Client: My target is a DUF2750 domain-containing protein from Alteromonadales, and my binder is a nanobody.

Target sequence: MSELTEKQIAAIDSMSDQVRFDHLLKNIKQQQSVWTLANDSGCLLIDTGEEQCLLLFSHEQLAAYWGAQEHQEFQPLEIQLSVFTEKWLPGMANDGFYLACQPNLQGEAFVESPTEFAASFI

Starting nanobody: EVQLVESGGGLVQPGGSLTLSCAASGFTISTDEMAWYRQAPGKKRELVAFISTSGSTLYMDSVKGRFTISRDNAKNSVYLQMNSLRAEDTAVYYCAAWDGPGGASSWGQGTLVTVSS

This is the structural model for those sequences.
Amino acid sequence: MSELTEKQIAAIDSMSDQVRFDHLLKNIKQQQSVWTLANDSGCLLIDTGEEQCLLLFSHEQLAAYWGAQEHQEFQPLEIQLSVFTEKWLPGMANDGFYLACQPNLQGEAFVESPTEFAASFI
Amino acid sequence: EVQLVESGGGLVQPGGSLTLSCAASGFTISTDEMAWYRQAPGKKRELVAFISTSGSTLYMDSVKGRFTISRDNAKNSVYLQMNSLRAEDTAVYYCAAWDGPGGASSWGQGTLVTVSS
Repeated sequence: MSELTEKQIAAIDSMSDQVRFDHLLKNIKQQQSVWTLANDSGCLLIDTGEEQCLLLFSHEQLAAYWGAQEHQEFQPLEIQLSVFTEKWLPGMANDGFYLACQPNLQGEAFVESPTEFAASFI
Repeated sequence: EVQLVESGGGLVQPGGSLTLSCAASGFTISTDEMAWYRQAPGKKRELVAFISTSGSTLYMDSVKGRFTISRDNAKNSVYLQMNSLRAEDTAVYYCAAWDGPGGASSWGQGTLVTVSS
């Protein structure tokens, strides 16, 4: 499991939404896991007014940095990629949840449906 | 069909140790995120420990360093090792399974832990 330096975190944060999305996909395919934020009630879901989105991160430190800003009651949670794609994504599609992929610290992210996200792993 | 059964609760002295077990039937835990919750009288149920299928864990602050969650997929079971027990750990402990981002969707009936001298 690779660690990120502060310079690497800042570099990722400065990327466009699409480039952060591509970075997310590359890393989670290699590591076979994905990070989100969770607490005692479940995972953090961010309401964009049109969709409720689960936040996805490639690394624990990215999730932790993002959560520390305004969501200190949430902690990073690693999910095995096969479980995420085979169990979580189908349920999320049925419930109408979306994904906010590798958000920057300003809260901008490529937003994708669970079905379209799952297609990246076929 | 899905059933979670906790065991191992009981009376223990402060500073003592106890191991809780949760046996699952009707599904295989190897693909589930599992958790222990507790509820003390008059209080809301709270997450104690969580373990994902990849081995990632979450603990409430008051139990970090004292409690350890583990899983044994061959026995289809989840465990909570509780060390350095304190009176405030007295509660009914529940095993739960998560099937998505909404948190626990399946629950056991609970096992009582009483920490008293």

Where is the site?

Consultant: Numbering each chain sequentially, it spans the target's A38–L45 segment, mostly loop, strand residues L54 and Q75–Q80, helical residues from S82 to M92, and loop residue F97. All structures and binding effects here are computed predictions, not experimental findings.

Client: The first step is G100→F in the binder's CDR3, where glycine grazes target W88. Does this variant hold on more tightly?

Consultant: Seemingly not; its predicted grip loosens sharply, and no reliable bound arrangement emerges. The loop may need glycine's small size or backbone freedom. The starting design remains our baseline.

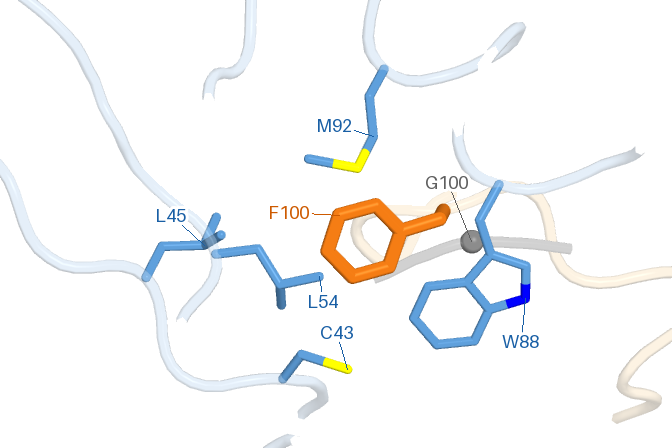
G100→F, with the old residue gray, the new one orange, and target C43, L45, L54, W88 and M92 blue. Here and below, any dashes link polar atoms that lie close in one sampled model; only those that persist from model to model count as bonds in the text.

Client: In CDR2, L58 rests against target Q75. Would you expect L58→R to loosen the hold?

Consultant: No, it tightens the predicted hold and joins the baseline. Arginine only brushes target A38, N39 and Q75. Its long, polar side chain may suit this partly polar patch, though such light contacts hardly explain the gain.

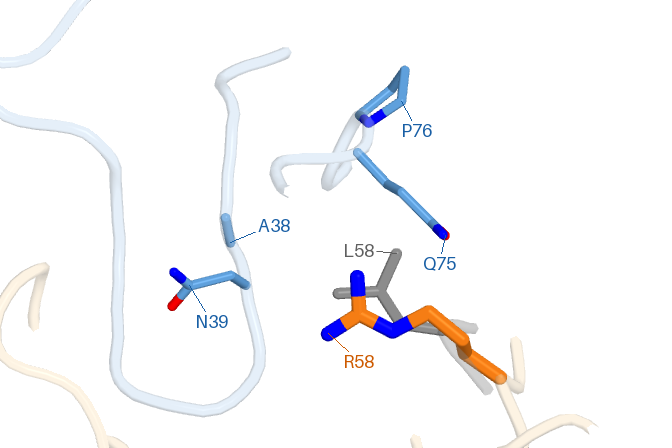
L58→R beside target A38, N39, Q75 and P76.

Client: G102 in CDR3 lightly touches target S41 and G42. Should G102→F go into the affinity-maturation round?

Consultant: Optional; predicted binding seems unaffected. The ring meets target L45 and F97, but binder P101 loses its packing against F97, so this may be an even trade. The baseline keeps glycine.

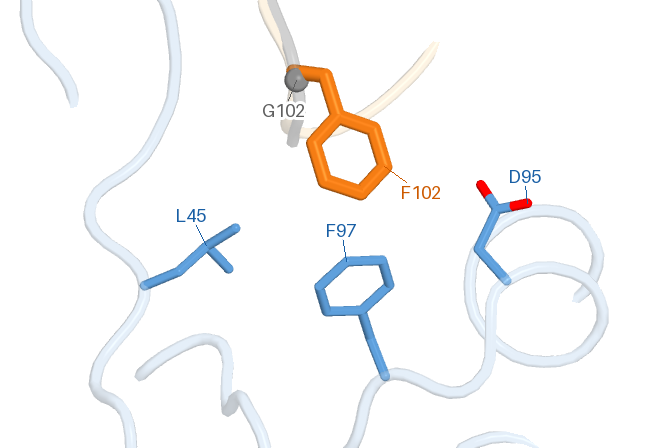
G102→F with target L45, D95 and F97.

Client: Its CDR3 neighbor G103 also skims target S41 and G42. True or false: G103→L would boost predicted affinity.

Consultant: False; computed affinity falls steeply, and the nanobody has no dependable placement. Leucine may crowd the target loop or restrict a bend that glycine allows. G103 stays.

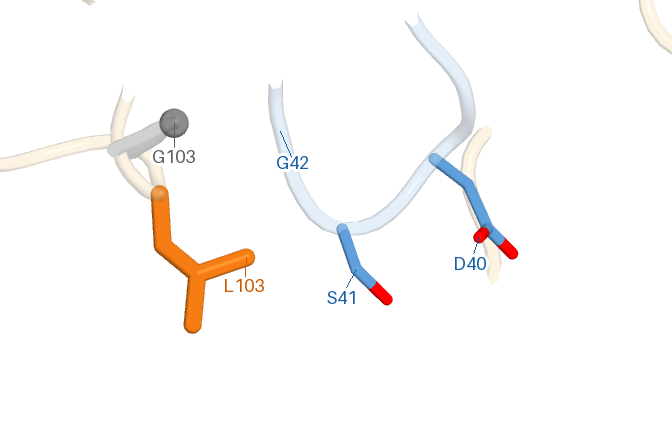
G103→L near target D40, S41 and G42.

Client: W98 in CDR3 lies against target A38, S41 and G42. Does the W98→Y variant grip more tightly?

Consultant: Seemingly not; the modelled grip is far weaker, with no trustworthy pose to inspect. Tyrosine is still aromatic, but its smaller ring probably cannot cover these small target residues as tryptophan does. We keep W98.

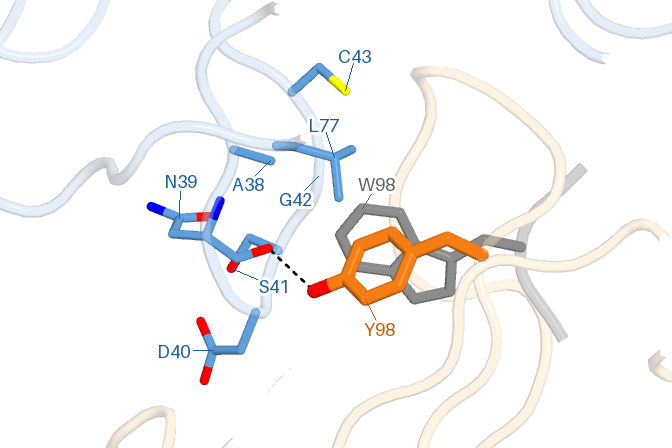
W98→Y with target A38 through C43 and L77.

Client: Back in CDR2, R58 makes only glancing contact with target A38, N39 and Q75. Would you expect R58→S to loosen the hold?

Consultant: Yes, the predicted hold loosens, so arginine stays. Serine makes no lasting contact with the target. Since arginine outperforms both leucine and serine, reach combined with a polar tip may be what helps.

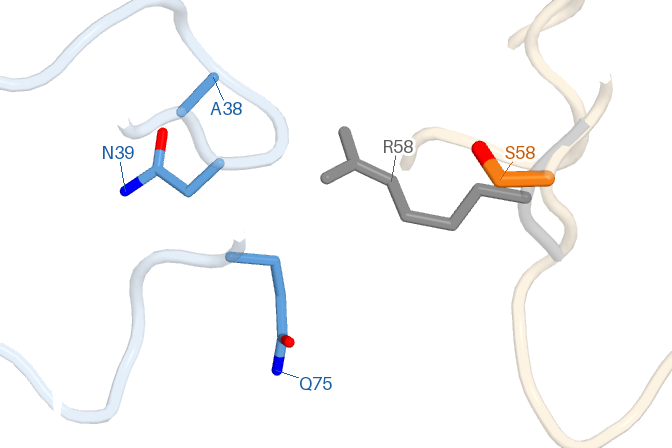
R58→S alongside target A38, N39 and Q75.

Client: Should W98→R go into affinity maturation? It replaces the CDR3 ring that covers target A38, S41 and G42.

Consultant: No; it is predicted to undermine binding severely, leaving no credible docked arrangement. Arginine has length, but a flexible, charged chain is probably a poor substitute for a broad, rigid ring. The baseline is unchanged.

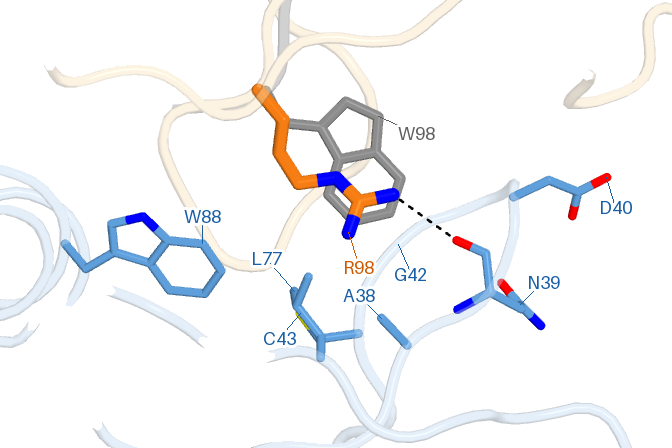
W98→R amid target residues including A38, G42, L77 and W88.

Client: True or false: W98→T, at that same position against target A38, S41 and G42, would raise predicted affinity.

Consultant: False; expected affinity drops heavily, and the binding geometry is uncertain. Threonine is probably much too short to fill the space. With aromatic, charged and small polar replacements all faring badly, tryptophan's particular shape seems important, and we retain it.

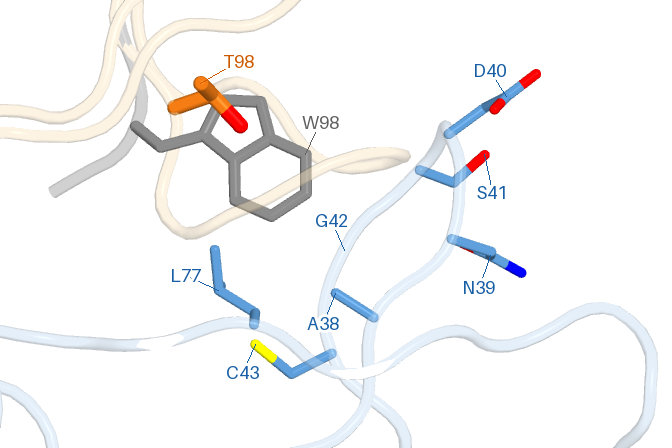
W98→T laid onto the earlier design's pose, with target A38 through C43 and L77.

Client: Returning to CDR3's G100 and its faint contact with target W88, does the G100→W variant hold on more tightly?

Consultant: Seemingly not; its computed grip is much looser, and no convincing complex results. Despite the hydrophobic target residues nearby, a large ring may disturb how the loop fits, as phenylalanine may. Glycine remains.

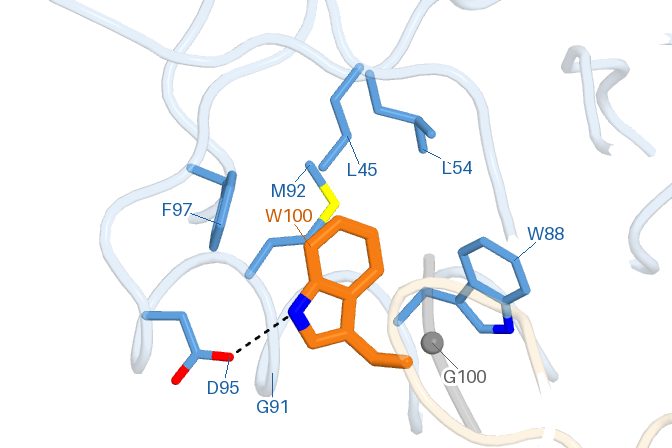
G100→W among target L45, L54, W88, G91, M92, D95 and F97.

Client: T31 in CDR1 hydrogen-bonds to target K87. Would you expect T31→W to loosen the hold?

Consultant: No, the modelled hold tightens. Tryptophan gives up that bond and lies against target V83 and E86. Covering valine and the nonpolar stem of glutamate plausibly outweighs a hydrogen bond for which water competes. W31 joins R58 in the baseline.

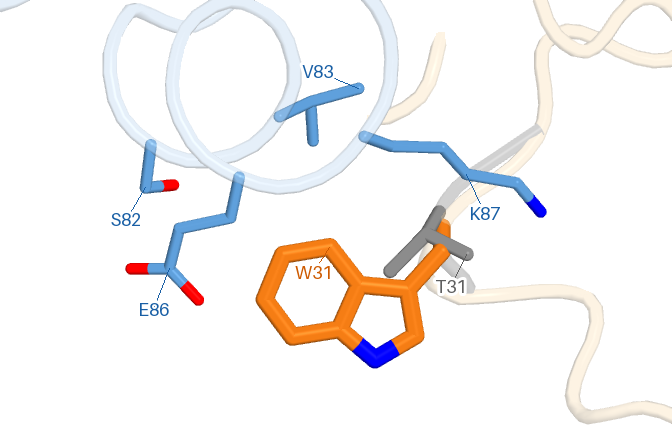
T31→W beside target S82, V83, E86 and K87.

Client: F27, also in CDR1, has no persistent contact with the target. Should F27→A go into the maturation round?

Consultant: Optional; computed binding is about the same. Alanine makes no stable contact either, consistent with a position outside the interface. That does not establish whether the ring matters for folding, and the baseline keeps F27.

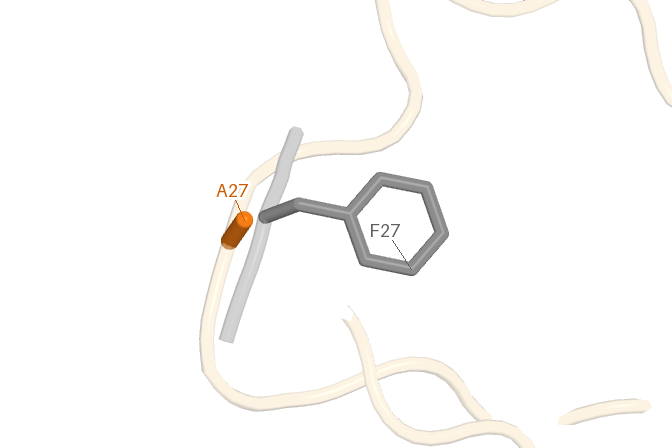
F27→A, with no target residue close enough to be drawn.

Client: With W31 in place, CDR3's G102 still grazes target S41 and G42. True or false: G102→F would now boost predicted affinity.

Consultant: False; modelled affinity stays level. Phenylalanine again settles against target L45 and F97, this time with no loss elsewhere. A trade with binder P101 therefore cannot be the whole explanation; the added packing seems to bring little net benefit. We keep G102.

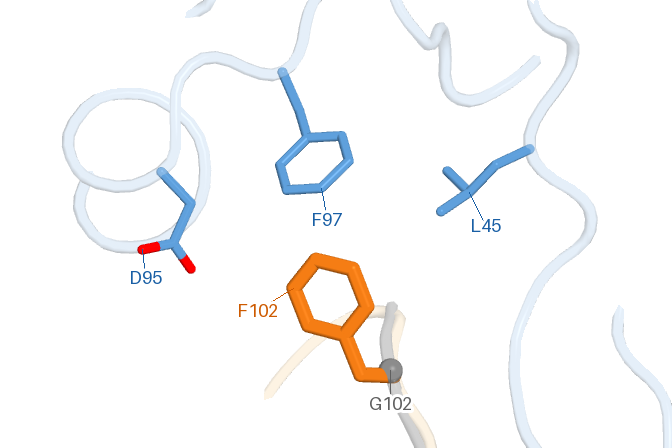
G102→F shown with target L45, D95 and F97.

Client: T53 in CDR2 hydrogen-bonds to target Q80 and leans on V83. Does the T53→I variant hold on more tightly?

Consultant: Seemingly not; its predicted grip weakens greatly, and it cannot be placed reliably. Isoleucine preserves threonine's branching but removes the hydroxyl and adds bulk. Losing the bond to Q80, crowding, or both could be responsible. T53 stays.

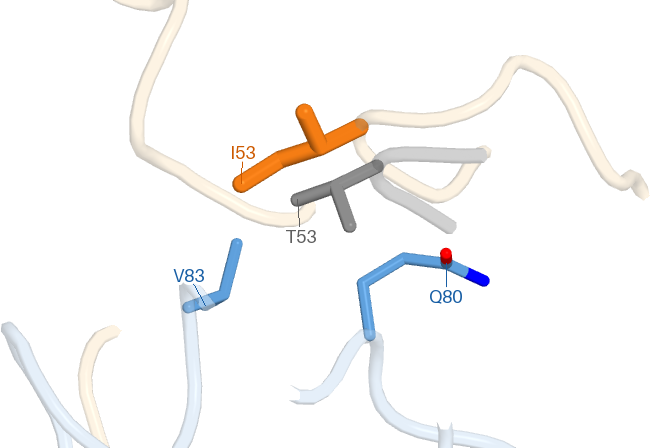
T53→I next to target Q80 and V83.

Client: E33 in CDR1 only just reaches target W88. Would you expect E33→N to loosen the hold?

Consultant: No, the predicted hold is essentially unchanged. Asparagine touches W88 just as lightly. Elsewhere, binder W98 picks up packing against target S41, a contact that comes and goes between designs, while binder D99 loses its packing against target K87. The charge at position 33 seems dispensable, but the baseline keeps glutamate.

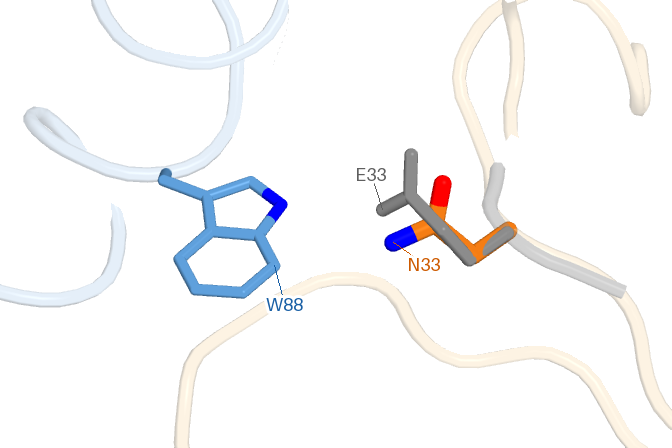
E33→N near target W88.

Client: S52 in CDR2 has only marginal contact with target E78 in this baseline. Should S52→T go into affinity maturation?

Consultant: Yes; it is predicted to boost binding, so we carry it forward. Threonine brushes target L77 and E78, and binder W98 regains its packing against target S41. The extra methyl may steady CDR2 against the strand. The S41 contact is an uncertain explanation, since it also appears with E33→N without a gain.

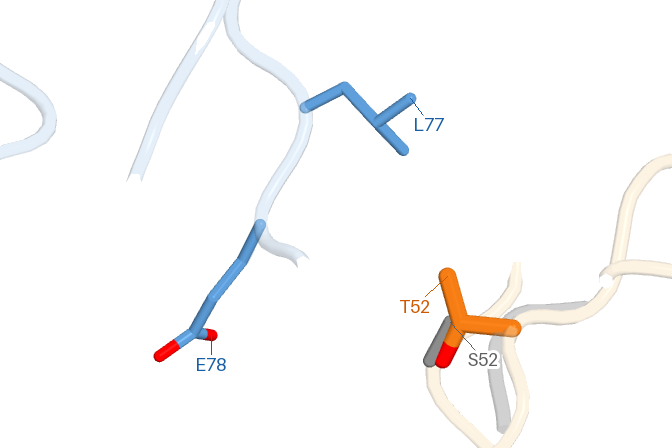
S52→T alongside target L77 and E78.

Client: True or false: G100→M, replacing the CDR3 glycine that skims target W88, would boost predicted affinity.

Consultant: False; computed affinity goes far down. Methionine does nestle against W88, and binder P101 gains contact with target L45. However, packing is lost between binder W98 and target S41, binder D99 and target K87, and binder P101 and target W88. Even a flexible side chain appears to shift the loop, which fits the results for both aromatic changes. G100 stays.

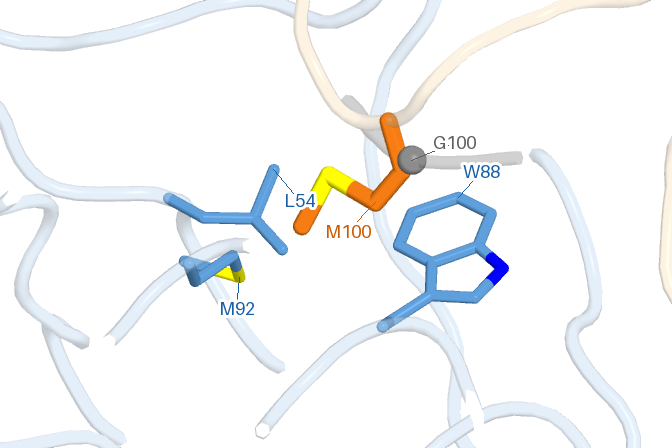
G100→M with target L54, W88 and M92.

Client: Which design comes out best overall?

Consultant: The one carrying T31→W/S52→T/L58→R. It is predicted to bind far better than the starting nanobody, and its interface is modelled with confidence.

Final nanobody: EVQLVESGGGLVQPGGSLTLSCAASGFTISWDEMAWYRQAPGKKRELVAFITTSGSTRYMDSVKGRFTISRDNAKNSVYLQMNSLRAEDTAVYYCAAWDGPGGASSWGQGTLVTVSS

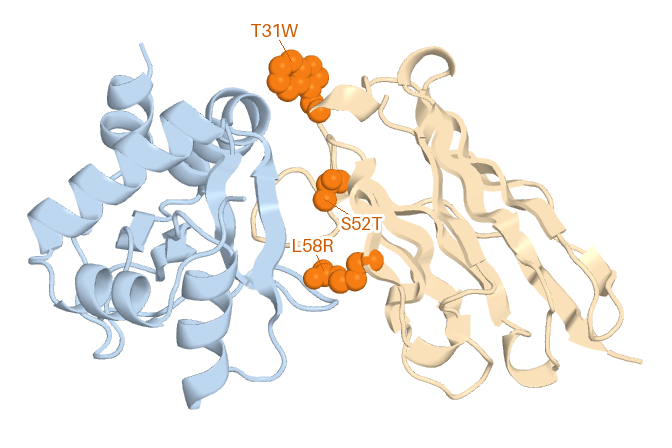
The whole final complex, with the target pale blue, the binder pale orange, and side chains that differ from the start as orange spheres.

Client: So what does this target want from a binder?

Consultant: The predictions favor keeping CDR3 as it is: a broad tryptophan at 98 over target A38, S41 and G42, and glycines at 100 and 103. Between them, P101 forms a backbone-to-backbone hydrogen bond with target C43 and fits against C43, L54, W88, M92 and F97.

Along the target's helical face, they favor a large aromatic at binder position 31. In CDR2, they favor threonine at 52, a small hydroxyl-bearing threonine at 53 to pair with target Q80, and a long, polar arginine at 58.

Other modelled contacts complete the interface. Binder D32 forms a salt bridge with target K87, which binder D99 also touches. Framework Y37 hydrogen-bonds to the backbone of target D40, and framework L47 rests against that residue. Binder F50 covers target L77, and binder S54 makes a backbone hydrogen bond with target Q80. No step changes these residues or P101, so their importance is inferred from contacts alone.

The predictions argue against bulk at binder positions 100 and 103, replacing W98, isoleucine at 53 and serine at 58. Extra hydrophobic contact is no guarantee of better predicted binding: it helps at 31, adds little at 102, and at 100 comes at the expense of the loop's existing fit.